Side-chain swaps in a minibinder against a Brachyspira PilT domain protein

The target is the PilT protein domain protein from Brachyspira.

Target sequence: MPYHYCLDSNFFIESWNVYYSPDVFIDFWDKLKNMAEDKICYITQEVFEELISGNNKKEDLLKEYIKNNKEIFVYKYNEEIEIIFIELIKDHDIIKLLDNKNNKNGADVLILAYAKYFDSTVVTRDSALINICKKHNIRYLLPHHFIRENNIKFIIQK

Starting binder sequence: SEEEDNAEYNRIMAQYLVDLAAYDADKQPVIENGGLPEDKANLAASDRVLVRSGRALFHIIPKMFRHMAERAEQ

This is the structural model for those sequences.
């Protein structure tokens, strides 16, 4: 089945700014794009919106990367994902994520719904999302485990 | 507007929590009484109400993320 890995927003932000910056790791981002073209990894609509909402000018190039590759990375939600979401929010630990003042955690609950729909592995460093994945028997990987599992090798910019 | 959608989100969430509480209350007799038909019928009714409010919650969330993206484009 395609869509093996669901990437969260922090995967992109931390990889772009800290761990695999494109000015040092010139082909990492091309390899990631190729994986998405091959339907190996994806992002949700809400992760896309979150990534393009950032205010940091250093991240303007990340926003361009994501916008230019929207059709490759983004899987649009559908009625089956909606049905899964509705069952998830019957769980009080899940609804607590949604019942907060800033309404920002809806992306995490939708990541769970997509991951259940595709039987995807969630790629994240966020401990709150990891704990929820564990509780709902959803496989998760840290970014470097995702990279190792997919045998992604880098050319370091000279 | 974003303010109108935030207010609508809060109304939908408040209604959802009421419906969830009713659903949970109807689950308890099903468990305690061994699945009697009238207890299951009550649960099915509260489940249908909860599904409707859950759908409303599902659809308001994308509107909230679109507002964040629209601000960033300006």
């Amino acid at each position: 089945m395609p869509y093996h890995y669901c990437l969260d927003s922090n995967f992109f932000i931390e990889s772009w700014n800290v761990y695999y910056s494109p000015d040092v790791f010139i082909d990492f981002w091309d390899k990631l794009k190729n994986m998405a073209e091959d339907k190996i990894c994806y992002i949700t609509q809400e992760v896309f919106e979150e990534l393009i909402s950032g205010n940091n000018k250093k991240e303007d190039l990340l926003k361009e990367y994501i916008k230019n590759n929207k059709e490759i990375f983004v899987y649009k939600y559908n009625e089956e994902i909606e049905i899964i979401f509705i069952e998830l929010i019957k769980d009080h630990d899940i609804i607590k994520l949604l019942d907060n003042k800033n309404n920002k955690n809806g992306a995490d609950v939708l990541i769970l719904a997509y991951a259940k729909y595709f039987d995807s592995t969630v790629v994240t460093r966020d401990s709150a999302l990891i704990n929820i994945c564990k509780k709902h028997n959803i496989r998760y990987l840290l970014p470097h485990h995702f990279i190792r599992e997919n045998n992604i090798k880098f050319i370091i910019q000279k | 507007s974003e303010e109108e959608d935030n207010a609508e989100y809060n109304r939908i969430m408040a209604q959802y929590l009421v419906d969830l509480a009713a659903y949970d209350a109807d689950k308890q007799p099903v468990i305690e009484n061994g699945g009697l038909p009238e207890d299951k019928a009550n649960l099915a009714a509260s489940d249908r109400v909860l599904v409707r409010s859950g759908r409303a919650l599902f659809h308001i969330i994308p509107k909230m993320f679109r507002h964040m993206a629209e601000r960033a484009e300006q």

All structures and binding effects described here are predicted rather than measured, and experiments might show otherwise.

(1) Incorporating Y9F is predicted to boost affinity. In the binder's first helix, Y9 hydrogen-bonds to the backbone of target L98 and rests against target N103, whereas F9, lacking the hydroxyl, only grazes L98. In the second helix, binder H59 loses its hydrogen bond to target E82, but binder P62 gains target E46 and L110, and binder M64 reaches N103. The benefit may therefore come from better seating of the second helix. This mutant becomes the baseline.

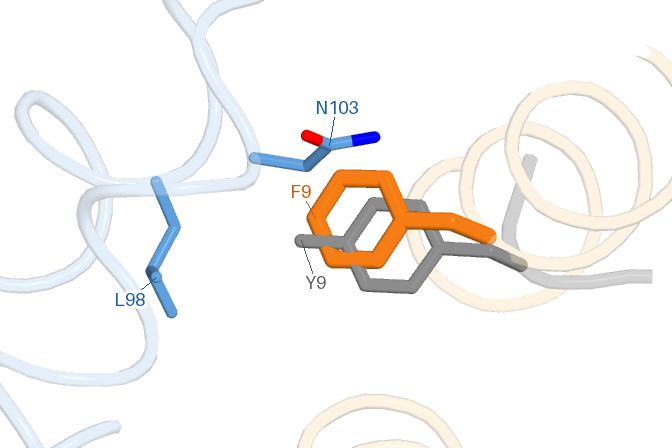
Y9F beside target L98 and N103, with the old side chain in gray, the new one in orange and target residues in blue. Dashes in these pictures mark polar contacts in a single prediction; a bond that most other predictions lack is treated as absent in the text.

(2) M68H is likely, relative to the baseline, to be detrimental to predicted binding. Near the end of the second helix, methionine lies against target S53, while histidine hydrogen-bonds to target N103 instead. Binder H59 regains its bond to target E82, but binder P62 parts from target L110. The added polar contacts apparently do not repay the lost packing, and M68 stays.

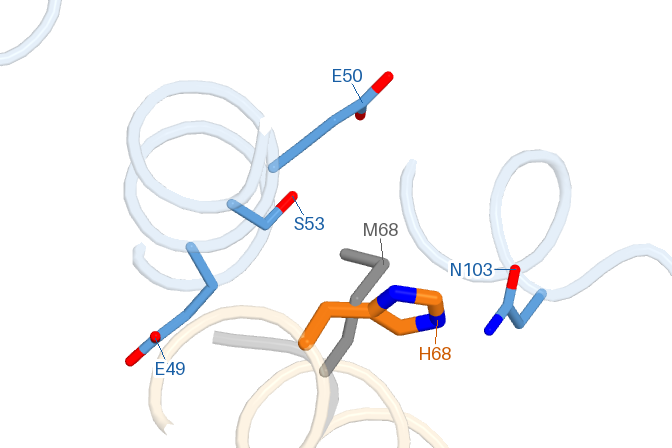
M68H with target E49, E50, S53 and N103.

(3) If H59I is made, binding is expected to be comparable. In the baseline, this second-helix histidine only brushes target E82, and isoleucine finds no lasting partner, although binder L57 gains contact with target F85. The histidine seems to contribute little here, and the swap is not carried forward.

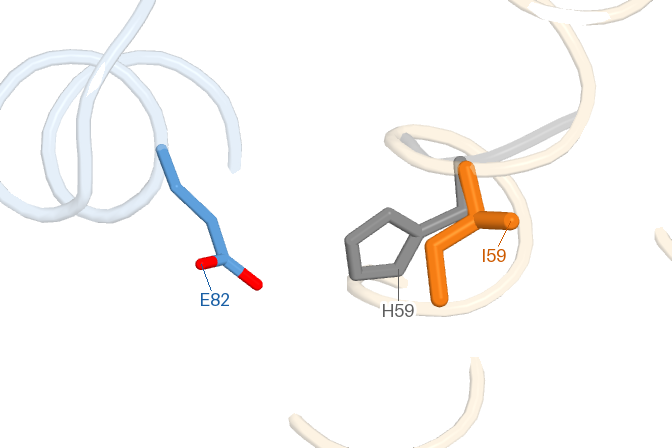
H59I near target E82.

(4) Incorporating I61V is predicted to reduce affinity sharply. From the second helix, I61 fits against target F85, G106 and L110. Valine, one carbon smaller, only skims target L98 and L110. Binder P62 also loses target Y77 and L110, and binder M64 loses target N103. The smaller side chain probably loosens this largely nonpolar patch, at a cost that a new hydrogen bond from binder Y16 to the target K90 backbone cannot offset. The baseline is unchanged.

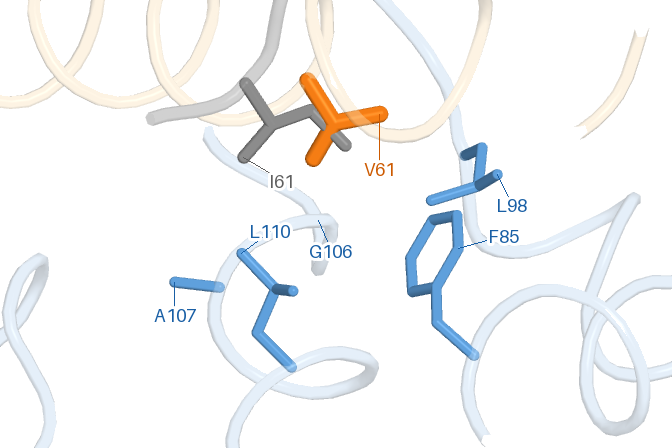
I61V among target F85, L98, G106, A107 and L110.

(5) Together, E32D, D47N and M68K are likely to be neutral for modelled binding. Binder position 32, in the first helix, has no persistent target contact with either side chain. In the second helix, D47N trades a salt bridge with target K90 for a hydrogen bond, while removing a negative charge close to target E87, and these effects may cancel. Binder K68 lies against target S53 as methionine does. The mutant is set aside.

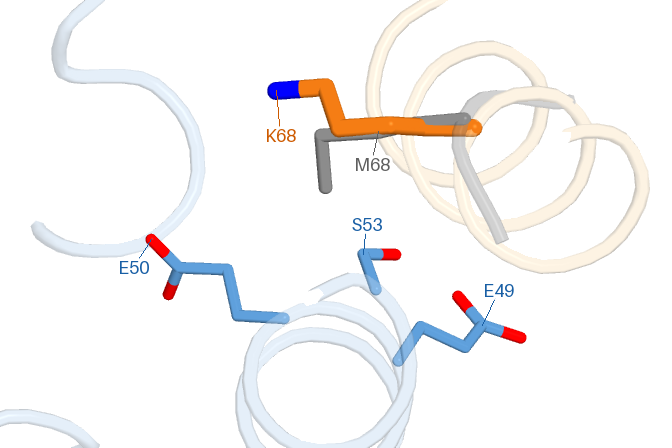
M68K with target E49, E50 and S53.

(6) If D47Y is made, binding is expected to be much poorer. The tyrosine hydrogen-bonds to target E87 and leans on target K90, but the salt bridge to that lysine disappears, as does its contact with binder L50. Since the mutant containing D47N tolerates losing the charge, the bulky ring disturbing the fit around K90 is the likelier cause. The binder keeps D47.

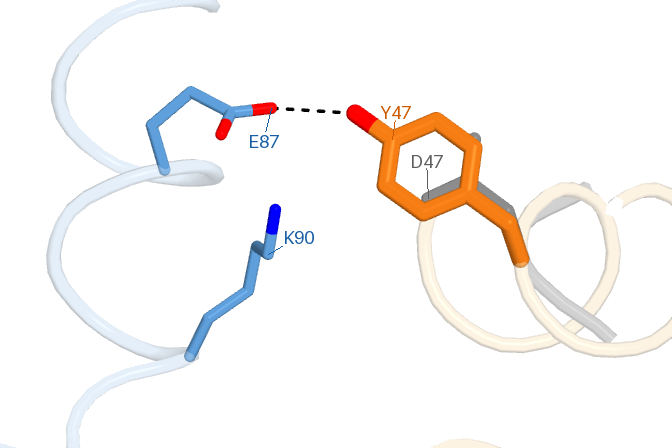
D47Y beside target E87 and K90.

(7) Incorporating N10Q, I61V and M68K is predicted to boost affinity. In the first helix, Q10 lightly touches target K101, where N10 has no regular partner. Binder V61 gives up target F85 and L110, keeps G106, and meets target N103 through both packing and a backbone hydrogen bond. Binder K68 only brushes target S53 and N102. Elsewhere, binder N6 gains N102, binder Y16 bonds to the target K90 backbone, and binder F65 exchanges target E49 for G106.

Because I61V alone is strongly unfavorable, its effect evidently depends on its companions, perhaps through closer engagement of the target's K101–N103 loop. No single swap can be credited, and all three enter the baseline.

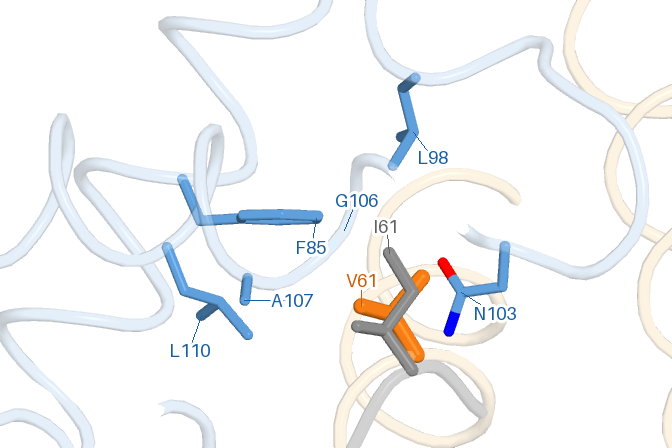
I61V with target F85, L98, N103, G106, A107 and L110.

(8) The combination of F9W, Y23N and G54Y is likely to be highly detrimental to predicted binding. In the baseline's first helix, F9 rests on target N103 and Y23 on target K90, while G54 in the second helix sits just within reach of target F85, I86 and I89. The mutant cannot be placed reliably on the target, so its contacts offer no explanation. A tyrosine crowding the space left by glycine is plausible, but either other swap could contribute. None is retained.

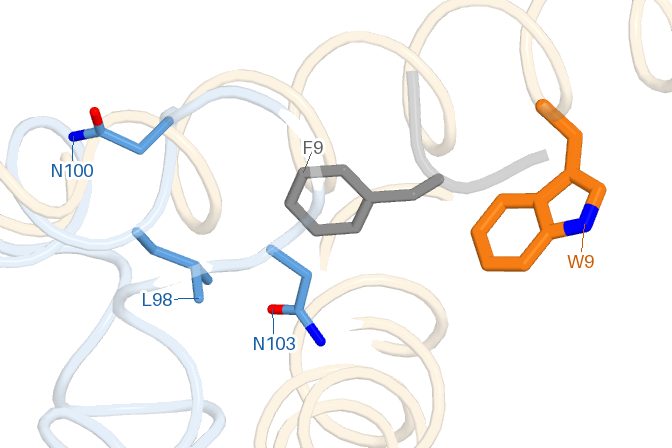
F9W near target L98, N100 and N103, with the mutant overlaid on the baseline's pose.

(9) If Q10H, D24Q and V61S are made, binding is expected to be far poorer. Binder H10 loses the light touch on target K101, and Q24, in the first helix, replaces aspartate's hydrogen bond to target H92 with a glancing contact to target K90. Binder S61 keeps none of valine's interactions with target N103 and G106, and binder L57 and P62 lose target I89 and Y77, respectively. Serine may be too small and polar for this site, though its effect is not isolated. The baseline stands.

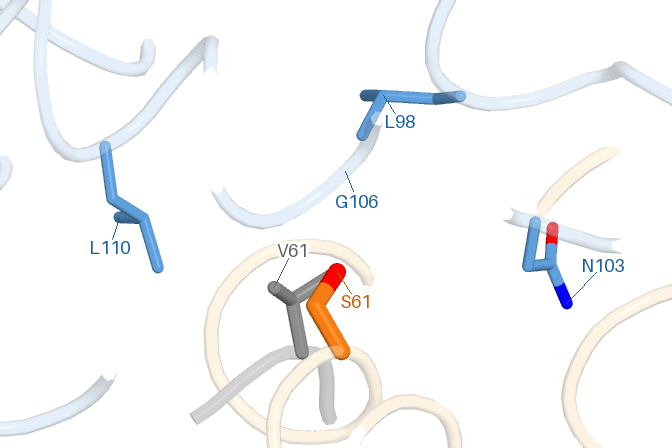
V61S among target L98, N103, G106 and L110.

(10) Incorporating E32D alone is not predicted to alter affinity appreciably. Neither acidic side chain holds a target contact, so shortening it while keeping the charge presumably matters little. Binder R55 gains a contact with target I86 without evident benefit, and the binder keeps E32.

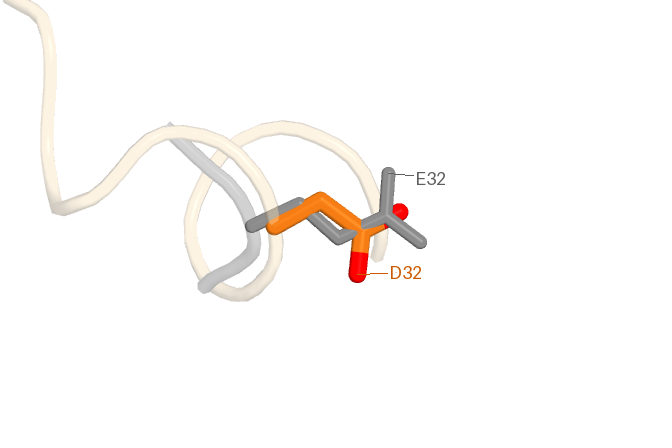
E32D on the binder, with no target residue near enough to be drawn.

(11) Relative to the baseline, F9Y, G54Y and F58I together are expected to be highly detrimental to binding. They restore the hydroxyl at binder position 9, put a large ring opposite target F85, I86 and I89, and remove the second-helix phenylalanine that spans target Y77, E82, F85 and L110. No dependable bound arrangement emerges. G54Y is shared with mutant 8, which behaves likewise, and this strengthens the suspicion of crowding without proving it. All three swaps are dropped.

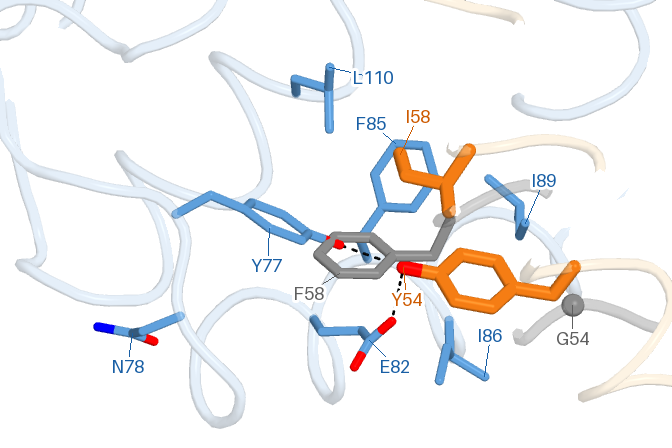
G54Y and F58I with target Y77, E82, F85, I86, I89 and L110.

(12) If N6R, M13R and F58I are made, modelled binding is likely to be much poorer. Early in the first helix, N6 hydrogen-bonds to target N102, whereas R6 merely grazes target N100. Binder M13 nestles against target I95, L98 and D99. Arginine keeps D99 and bonds to the backbones of the other two, but brings a charge to a nonpolar patch. Binder I58 retains target Y77, E82 and F85 and exchanges L110 for I86. Poorer hydrophobic packing at positions 13 and 58 could explain the result, although the swaps cannot be separated. The mutant is discarded.

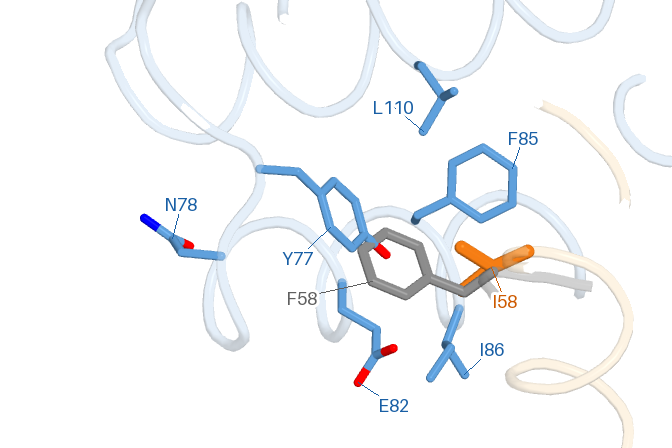
F58I among target Y77, N78, E82, F85, I86 and L110.

(13) Incorporating N6T, F58L and R66M is predicted to reduce affinity greatly. Binder T6 lacks the hydrogen bond to target N102, and M66, in the second helix, lacks the backbone hydrogen bond that joins R66 to target E49. Binder L58 still meets target E82, F85 and L110 but no longer Y77, and binder V61 loses its bond to target N103. Neither leucine nor isoleucine at position 58 touches both Y77 and L110, suggesting that the ring's reach matters, though neither is tested alone. The baseline is kept.

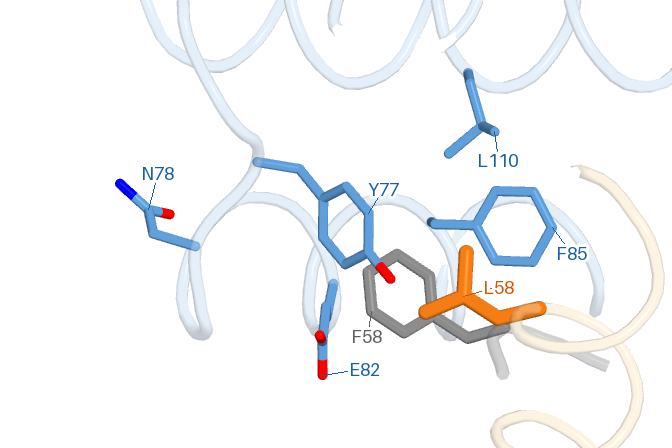
F58L among target Y77, N78, E82, F85 and L110.

(14) P29A is likely to be neutral for predicted binding. Alanine generally suits a helix better than proline, but neither residue engages the target from this first-helix position, and no other contact changes. The binder keeps P29.

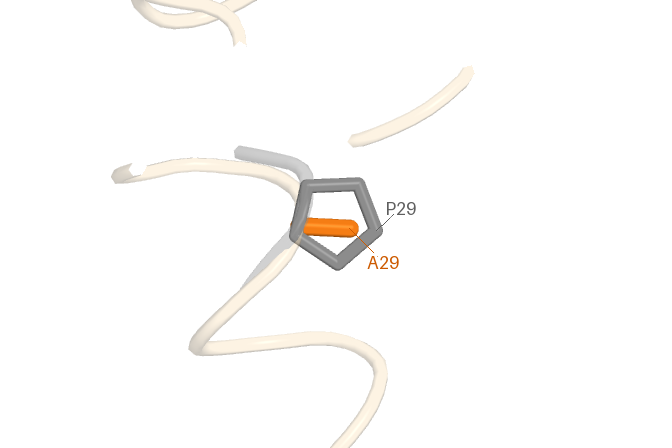
P29A on the binder, with no target residue close enough to show.

(15) If P62V is made, binding is expected to be better. In the second helix, proline touches target E46, Y77 and L110, and valine keeps only the first two, so its own contacts do not explain the gain. Nearby, binder R55 reaches target I86, binder L57 reaches target L98, and binder H59 hydrogen-bonds to target E82. Replacing proline restores a backbone amide hydrogen, which may let the helix lie more evenly along the target. P62V joins the baseline.

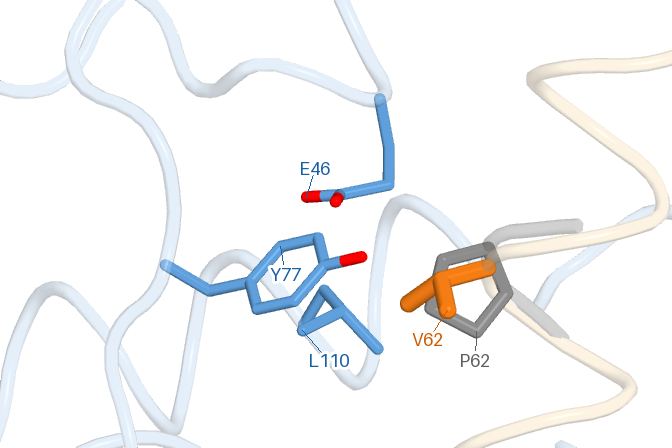
P62V beside target E46, Y77 and L110.

(16) Incorporating D24N is predicted to leave affinity about the same. The neutral amide does not keep aspartate's hydrogen bond to target H92, and binder L20 also loses touch with that histidine. These contacts thus appear dispensable, which hints that their disruption is not the main problem in mutant 9. The swap is not adopted.

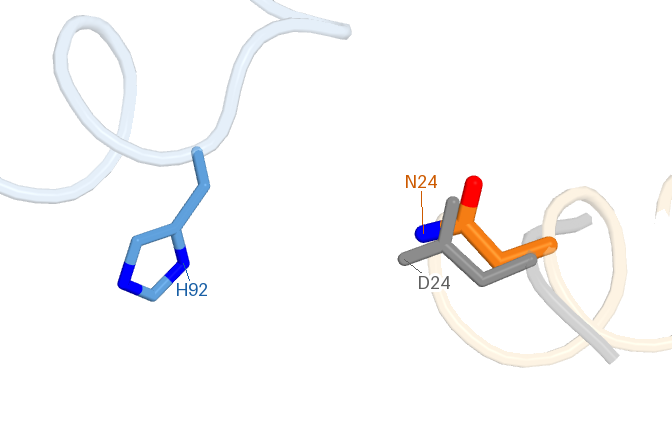
D24N near target H92.

(17) Taken together, N6Q, G54V and A72I are expected to be strongly detrimental to binding. Binder Q6 loses target N102, V54 presses against target I86 and I89, and I72, at the end of the second helix, contacts target S53 as alanine does. Binder F9 and Q10 also let go of target N103 and K101, respectively. Added bulk at position 54 may lever the binder away from this loop, although N6Q could also loosen it. None of the swaps is kept.

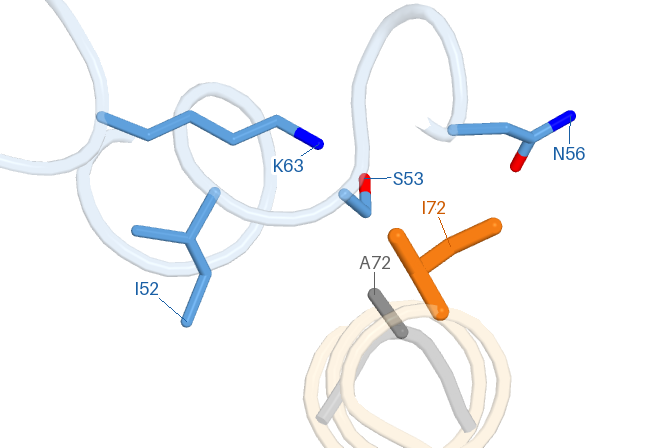
A72I with target I52, S53, N56 and K63.

The best design overall is mutant 15, which carries Y9F, N10Q, I61V, P62V and M68K. Its predicted binding is far better than that of the starting design, and its interface is modelled with confidence.

Final binder sequence: SEEEDNAEFQRIMAQYLVDLAAYDADKQPVIENGGLPEDKANLAASDRVLVRSGRALFHIVVKMFRHKAERAEQ

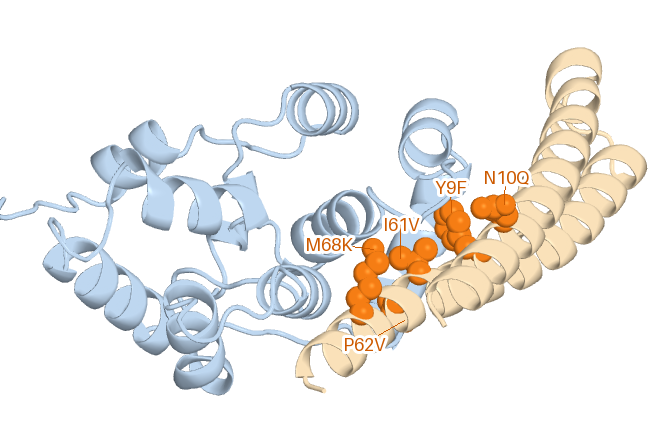
The final complex, with the target in pale blue, the binder in pale orange and side chains that differ from the start as orange spheres.

Against this target, the predictions favor two helices presenting a mostly nonpolar face. On the first, binder M13 and Y16 cover target I89, I95 and L98, with the tyrosine also bonding to the target backbone. Binder N6, F9 and Q10 hold the target's K101–N103 loop, and phenylalanine is preferred to tyrosine at position 9. On the second helix, the favored pattern is an aromatic F58 reaching from target Y77 to L110, a branched nonpolar residue at 61, and valine rather than proline at 62. Valine at 61 fares well in the company of Q10 and K68, but poorly as a lone replacement for isoleucine.

Binder F65 and A69 extend the interface over the target helix bearing E46 to S53, and binder R55 and E73 form salt bridges with target E82 and K67, though none of these positions is varied. A compact acidic or polar side chain at binder position 47 suits target K90, while positions 24, 29, 32 and 59 tolerate the single swaps tried.

The predictions disfavor tyrosine at binder position 47 and histidine at 68. Less certainly, since the evidence comes from combined swaps, they also disfavor bulk in place of G54, an aliphatic residue at 58, serine at 61, arginine at 13 and replacement of N6.